Nanobody variants against a Methylococcales antibiotic biosynthesis monooxygenase

Target sequence: MIELHLVLRVPANKTRTMVDALQVLAKSARSVPGCIAVEVYKTVGVPRYICYDEIWESETMLRKMIASSHFSQLASLMELSSEPPDCEFRFISQTCGLDFAERVRGCATD

Starting nanobody: ELQLVESGGGLVQAGGSLTVSCAASGDISGITRMGWSRQAPGKERELVAEIYSLGITNYADTVKGRFTISRDNAKNTLYLQMNSLKPEDTAMYYCAAKYFSASGRLYEHWGQGTQVTVSG

A model of the two together, with the target as the first chain:
């Protein structure tokens, strides 16, 4: 499972426009085979960052997305960032729920 | 390869209007943004306007409210509508695009320019 994680910053008067554009791309991506989830959100506090996450089931599907016009559109929006954007591809071998924390606490108290 | 061809320049009276066009052809799928820059004799080239994906635009302060950039994706053509023209707008107007090449590098490509001359 691979996560594309983008972090952008724009002037406050352009935030709505950027979020709307990212949500258009998010809607498009959610319909593509291999896309597990897409989220658009803002950080709390100052400065405020706009974050965009796409989760892909396999590297093969991710490579198809990167080669597509969808990624060219994402790169275009990244160029609008007033600070250098962060772009990370996170290769995730496993995810655990709250039961992981329960096991750790159980071992430490038992 | 990406090709950019400008047209529509000419002579116009102060206070008049003019539209310049830029036809894009070739490897257009990787374009991340397009824009117009201008260069007057003896001056440095300056950004006039640019358009990003999903129609997000940016303008130089000197042209805000007078110039409108737009793109027709069906025709792959970029436009600059210039209203309330001033003698100071006289320049060679260049179309530019940034794009991902086949090698995956981000390049900038320029057209040959179209002359706009504002008299009066």
């Amino acid at each position: 499972m691979i996560e594309l994680h983008l972090v952008l910053r724009v002037p406050a008067n352009k935030t709505r426009t950027m979020v709307d554009a990212l949500q258009v791309l998010a809607k498009s991506a959610r319909s593509v085979p291999g896309c597990i989830a897409v989220e658009v959100y803002k950080t709390v506090g100052v400065p405020r960052y706009i974050c965009y996450d796409e989760i892909w089931e396999s590297e093969t599907m991710l490579r198809k997305m990167i080669a597509s016009s969808h990624f060219s559109q994402l790169a275009s929006l990244m160029e609008l960032s007033s600070e250098p954007p962060d772009c990370e591809f996170r290769f995730i071998s496993q995810t655990c729920g709250l039961d992981f924390a329960e096991r750790v606490r159980g071992c430490a108290t038992d | 390869e990406l090709q950019l061809v400008e047209s529509g320049g000419g002579l116009v009276q102060a206070g008049g209007s003019l539209t310049v066009s830029c036809a894009a052809s070739g490897d257009i799928s990787g374009i991340t943004r397009m824009g117009w820059s201008r260069q007057a004799p003896g001056k440095e080239r300056e950004l006039v306007a640019e358009i990003y994906s999903l129609g997000i635009t940016n303008y130089a302060d000197t042209v805000k409210g007078r110039f409108t950039i737009s793109r027709d994706n069906a025709k792959n053509t970029l436009y600059l509508q210039m209203n309330s023209l001033k003698p100071e707008d006289t320049a060679m107007y260049y179309c530019a695009a940034k794009y991902f090449s086949a090698s995956g590098r981000l390049y900038e490509h320029w057209g040959q320019g179209t002359q706009v001359t504002v008299s009066g």

The target was an antibiotic biosynthesis monooxygenase from Methylococcales, or possibly one domain of it. The site comprised two helical stretches, roughly Thr17 to Leu25 and Phe71 to Leu80, along with nearby loop residues. All effects on binding described here, like the structures behind them, came from computational prediction and not from experiment. Residues are numbered sequentially along each chain, without an antibody numbering scheme.

In the starting design, the binder's CDR1 loop placed Thr32 against target Ser76 and Glu79, and Arg33 against Glu79. In CDR2, Tyr52 lay on target Glu79 and Leu80, Ser53 on Gln73 and Ser76, Leu54 on Ala21, Val24 and Leu25, and Ile56 on Thr17 and Leu80. From CDR3, Phe100 rested on target Ala75.

Trial 1 changed binder Ser53 to Ala. The serine had touched target Gln73 and hydrogen-bonded to Ser76 through both backbone and side chain. The variant was predicted to bind more tightly than the start and became the current lead. Alanine kept the Gln73 contact and the backbone bond, which suggested that the hydroxyl had not repaid the cost of removing it from water.

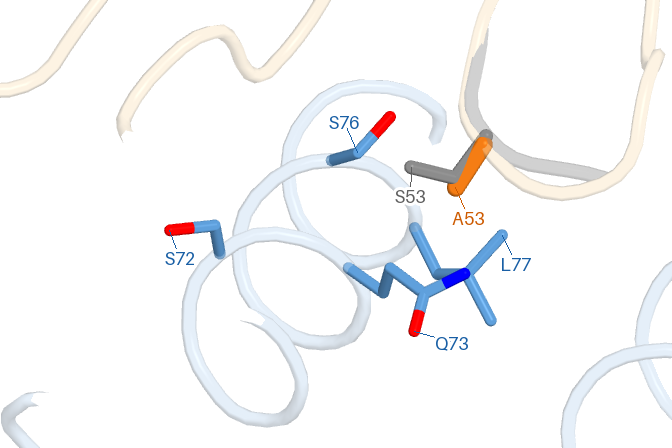
Binder Ser53 to Ala beside target Ser72, Gln73, Ser76 and Leu77, with the old side chain gray, the new one orange and target residues blue. Throughout, dashed lines are the polar contacts of just the one model drawn; the description keeps to bonds found in a majority of the models.

Trial 2 changed binder Arg33 to Gly, at a residue that had formed a salt bridge with target Glu79. The calculation strongly disfavored the edit, and no reliable binding pose emerged. Glycine removed the whole side chain and loosened the backbone, so the damage may have come from poorer support of the loop and need not reflect the lost charge.

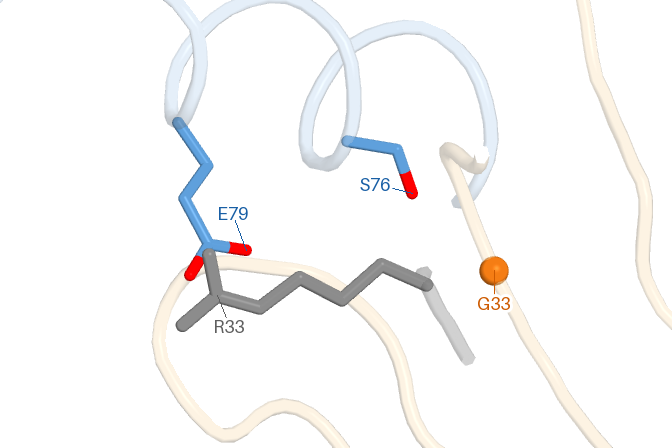
Binder Arg33 to Gly, with target Ser76 and Glu79.

In trial 3 the edit was binder Thr32 to Asn. In the current lead, the threonine sat against target Ser72 and Ser76, with a backbone hydrogen bond to Ser76 and a further hydrogen bond to Glu79. The variant was predicted to bind far more weakly and could not be placed with confidence. Asparagine can also form hydrogen bonds, so threonine's methyl group and branched shape were probably what it failed to replace.

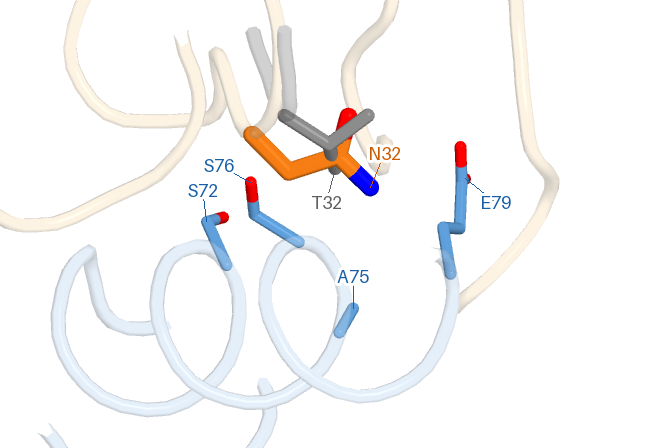
Binder Thr32 to Asn among target Ser72, Ala75, Ser76 and Glu79.

Trial 4 changed binder Thr32 to Tyr, in the same spot against target Ser72, Ser76 and Glu79. By the score it was far inferior to the current lead. Its contacts were left undefined, but an aromatic ring may have been too bulky where the binder's backbone ran so close to the helix.

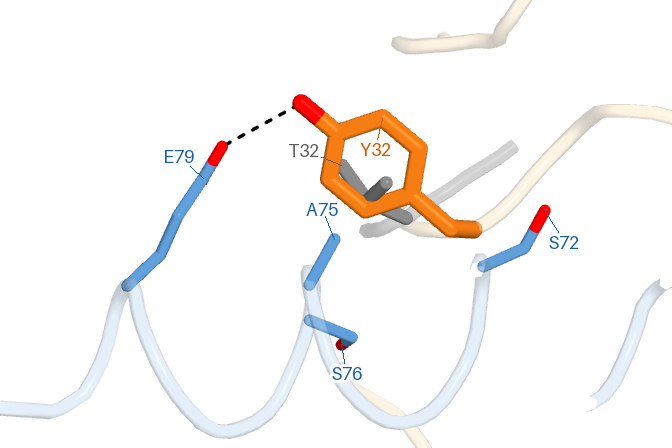
Binder Thr32 to Tyr, with target Ser72, Ala75, Ser76 and Glu79.

Trial 5 changed binder Tyr52 to Asn, replacing the ring that lay across target Glu79 and Leu80. This was predicted to diminish binding sharply, and the complex had no dependable arrangement. A short polar amide probably could not cover the leucine and the carbon stem of the glutamate as the ring had.

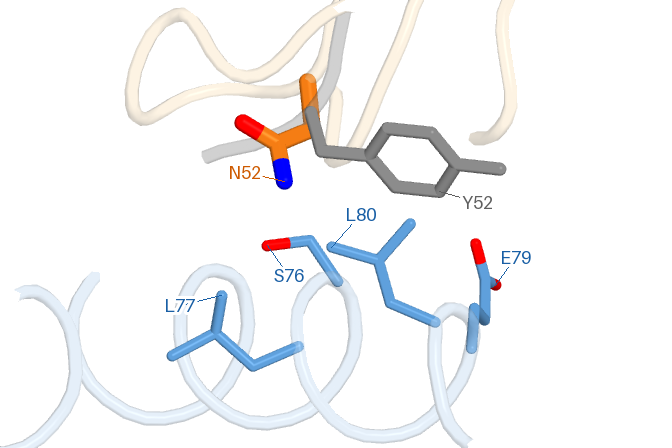
Binder Tyr52 to Asn near target Ser76, Leu77, Glu79 and Leu80.

The edit in trial 6 was binder Ala53 to Trp. The alanine had touched target Gln73 and made a backbone hydrogen bond to Ser76. The variant was heavily disfavored by the calculation, which gave no trustworthy pose. Most likely the large indole could not fit while the backbone stayed within bonding distance of the helix.

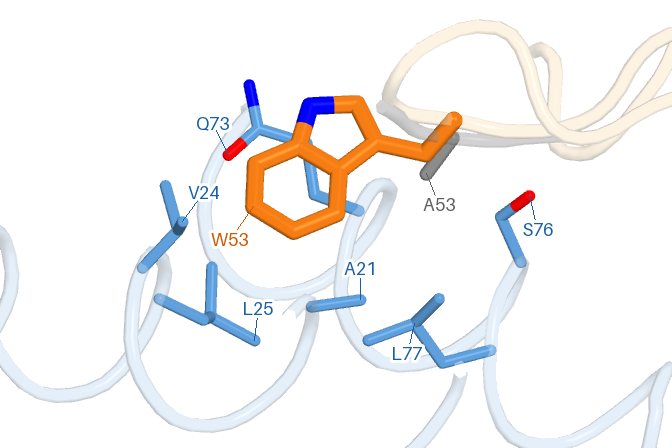
Binder Ala53 to Trp, with target Ala21, Val24, Leu25, Gln73, Ser76 and Leu77.

Trial 7 combined two binder edits, Thr32 to Ile and Ile56 to Arg. The threonine had contacted target Ser72, Ser76 and Glu79, while Ile56 had rested on Thr17 and Leu80. The pair was predicted to bind much more weakly than the current lead, with no clear placement on the target. Either the lost hydroxyl or a charge pressed against a largely nonpolar patch could have been responsible, and this trial alone could not separate them.

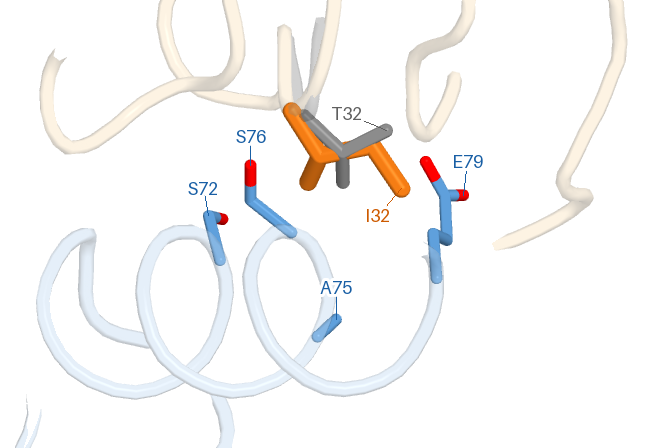
Binder Thr32 to Ile, with the variant laid onto the earlier design's pose beside target Ser72, Ala75, Ser76 and Glu79.

Trial 8 changed binder Tyr52 to Asp, again at the contact with target Glu79 and Leu80. The score put it far below the current lead, and its pose was uncertain. Loss of the ring's surface was a plausible cause, perhaps compounded by repulsion between the aspartate and target Glu79.

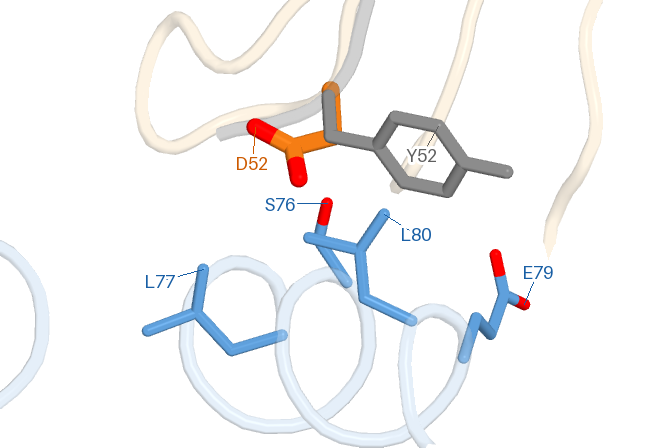
Binder Tyr52 to Asp, overlaid on the earlier design's pose with target Ser76, Leu77, Glu79 and Leu80.

Trial 9 changed binder Arg33 to Lys, at the salt bridge with target Glu79. The variant was predicted to bind more weakly and was not kept. Lysine still formed the salt bridge and also lay against Glu79, so the contacts did not explain the decline. A charge pair at this position was evidently not the whole story.

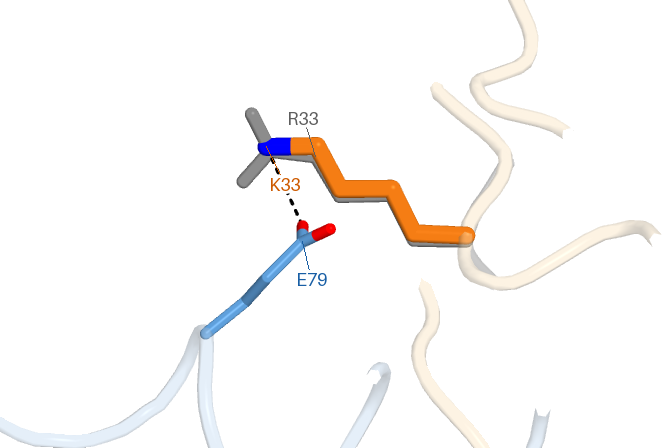
Binder Arg33 to Lys beside target Glu79.

Trial 10 paired binder Thr32 to Leu with Tyr52 to Asn. The threonine had met target Ser72, Ser76 and Glu79, and the tyrosine Glu79 and Leu80. Together the edits were predicted to diminish binding greatly, leaving no credible pose. Asn52 had done comparable harm by itself in trial 5, so little could be concluded about leucine at position 32.

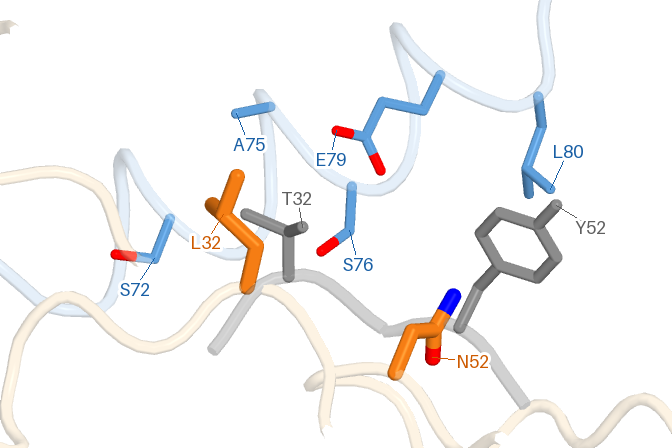
Binder Thr32 to Leu and Tyr52 to Asn, with target Ser72, Ala75, Ser76, Glu79 and Leu80.

Trial 11 changed binder Ala53 to Gly, at the residue touching target Gln73 and bonded through its backbone to Ser76. The calculation disfavored this by a wide margin and did not settle on a complex. Smallness alone therefore seemed insufficient: alanine's methyl group may have both filled space against the target and restrained CDR2.

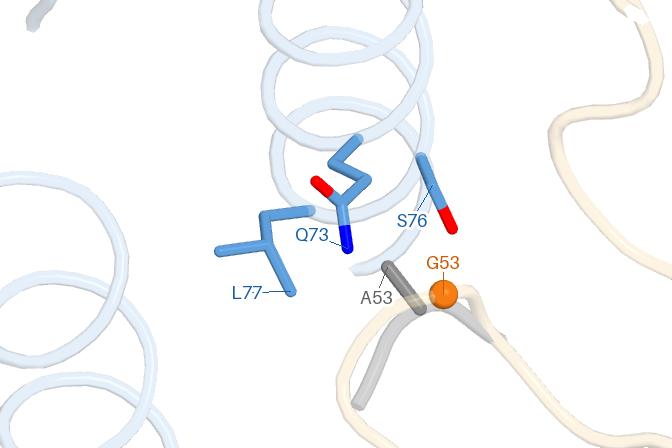
Binder Ala53 to Gly, superimposed on the earlier design's pose near target Gln73, Ser76 and Leu77.

In trial 12, binder Ala53 to Lys altered the same contact with target Gln73 and Ser76. The variant was far inferior by the score, and no contacts could be assigned reliably. A long, charged side chain probably had no room there. Taken with tryptophan and glycine, this pointed to a snug space suited to something the size of alanine or serine.

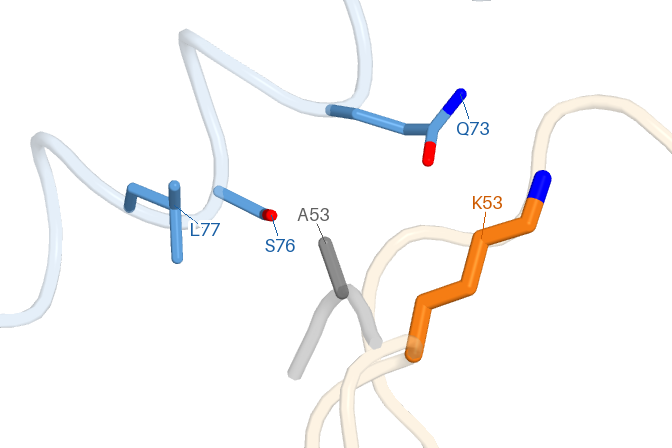
Binder Ala53 to Lys, with target Gln73, Ser76 and Leu77.

Trial 13 made the single binder edit Thr32 to Ile. The threonine had touched target Ser72 and Ser76 and hydrogen-bonded to Ser76 and Glu79. The edit was predicted to boost binding, and the current lead now carried Ile32 and Ala53. Isoleucine kept both serine contacts and the backbone bond to Ser76, trading the hydrogen bond to Glu79 for packing against it. Binder Lys98 also came into contact with Glu79.

Like threonine, and unlike asparagine or tyrosine, isoleucine branches at its first side-chain carbon, so it likely preserved the fit while adding nonpolar surface. The result also implicated Arg56 in trial 7, since that edit was the only difference between the two variants.

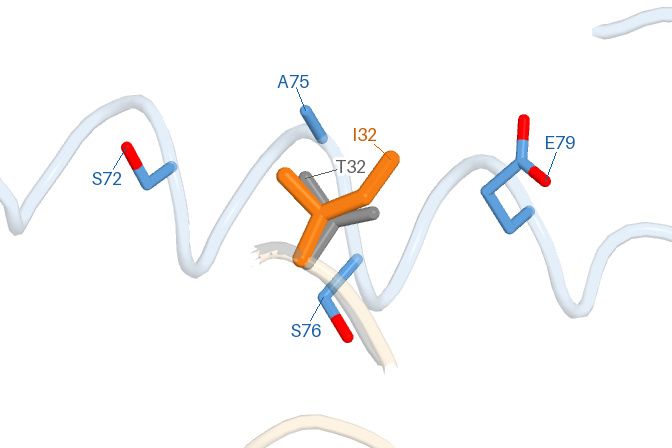
Binder Thr32 to Ile among target Ser72, Ala75, Ser76 and Glu79.

Trial 14 changed binder Glu108 to Asp, at a CDR3 position with no consistent target contact. Predicted binding was essentially unchanged, and the current lead stayed as it was. Aspartate made no consistent contact either. Elsewhere, binder Arg105 gained a hydrogen bond to the backbone of target Ser81, while binder Ser29 lost its backbone bond to Ser72. These shifts may have offset each other.

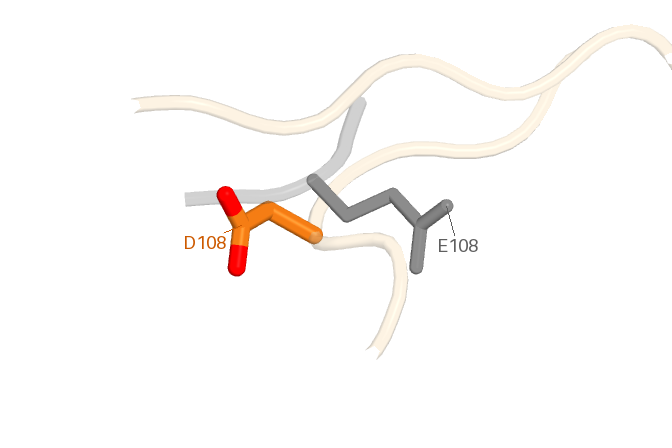
Binder Glu108 to Asp, with no target residue close enough to be drawn.

Trial 15 combined binder Arg33 to Val with Glu108 to Asp. The arginine had held its salt bridge to target Glu79, and the glutamate had no regular partner on the target. The calculation favored this variant, which became the current lead with both edits. Val33 lay against Glu79, and Asp108 still lacked a steady contact. Binder Arg105 now leaned on Glu79, formed a salt bridge with it and hydrogen-bonded to its backbone, although the Ser29 bond was again lost.

Because Asp108 alone had made little difference, valine appeared to be the deciding edit, though it was never tested without Asp108. A compact branched residue may have supported the loop as glycine could not, while leaving room for Arg105 that arginine or lysine would have occupied.

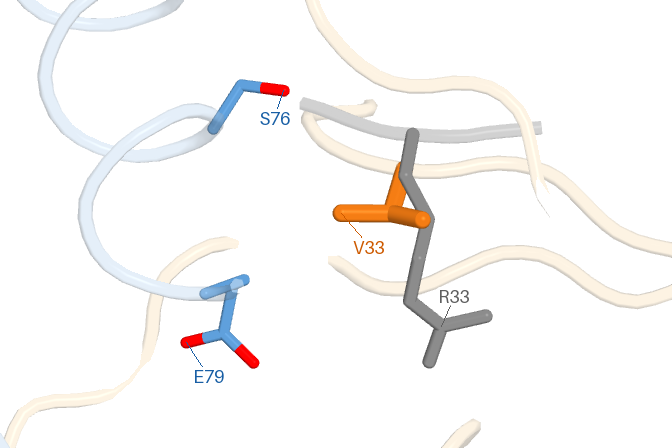
Binder Arg33 to Val beside target Ser76 and Glu79.

Trial 16 changed binder Tyr52 to Arg, where the ring still covered target Glu79 and Leu80. The variant was predicted to bind far more weakly than the current lead and had no convincing pose. Even a charge complementary to Glu79 did not substitute for tyrosine, which suggested, as asparagine and aspartate had, that the ring's broad surface mattered most.

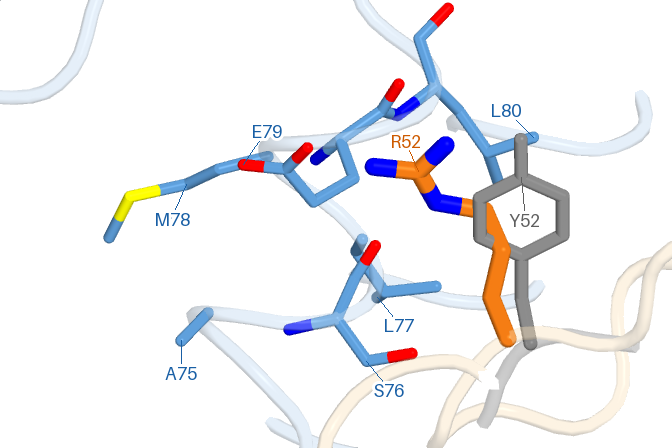
Binder Tyr52 to Arg, laid onto the earlier design's pose alongside target Ala75 through Leu80.

The best design overall came from trial 15 and carried Thr32 to Ile, Arg33 to Val, Ser53 to Ala and Glu108 to Asp. It was predicted to bind far more tightly than the start, and its interface was modelled with confidence.

Final nanobody: ELQLVESGGGLVQAGGSLTVSCAASGDISGIIVMGWSRQAPGKERELVAEIYALGITNYADTVKGRFTISRDNAKNTLYLQMNSLKPEDTAMYYCAAKYFSASGRLYDHWGQGTQVTVSG

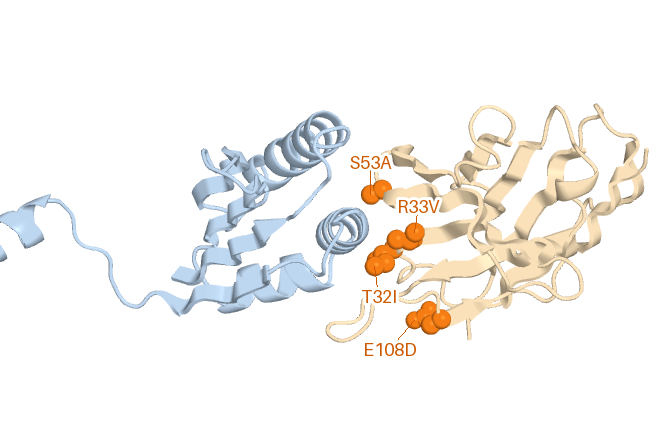
The whole final complex, with the target pale blue, the binder pale orange and the side chains that differ from the start as orange spheres.

The predictions favored a binder that fitted closely against the target helix at Ser76 and surrounded Glu79. Binder positions 32 and 53 both made backbone hydrogen bonds to Ser76 and were selective about shape, with isoleucine best at 32 and alanine best at 53. Tyrosine was preferred at 52, over target Glu79 and Leu80. Valine suited position 33 in a design where Lys98 and Arg105 supplied the salt bridges to Glu79, with Arg105 also reaching target Pro84 and the backbone of Ser81 and Glu83. Nonpolar binder residues completed the interface: Ile56 on target Thr17 and Leu80, Leu54 on Ala21 and Val24, and Phe100 on Phe71 and Ala75. Binder positions 54, 98, 100 and 105 were never varied, so their roles rested on modelled contacts alone.

The predictions disfavored glycine at binder position 33 or 53, lysine at 33, tryptophan or lysine at 53, asparagine or tyrosine at 32, and arginine at 56. They also went against every polar or charged replacement tried for the ring of Tyr52.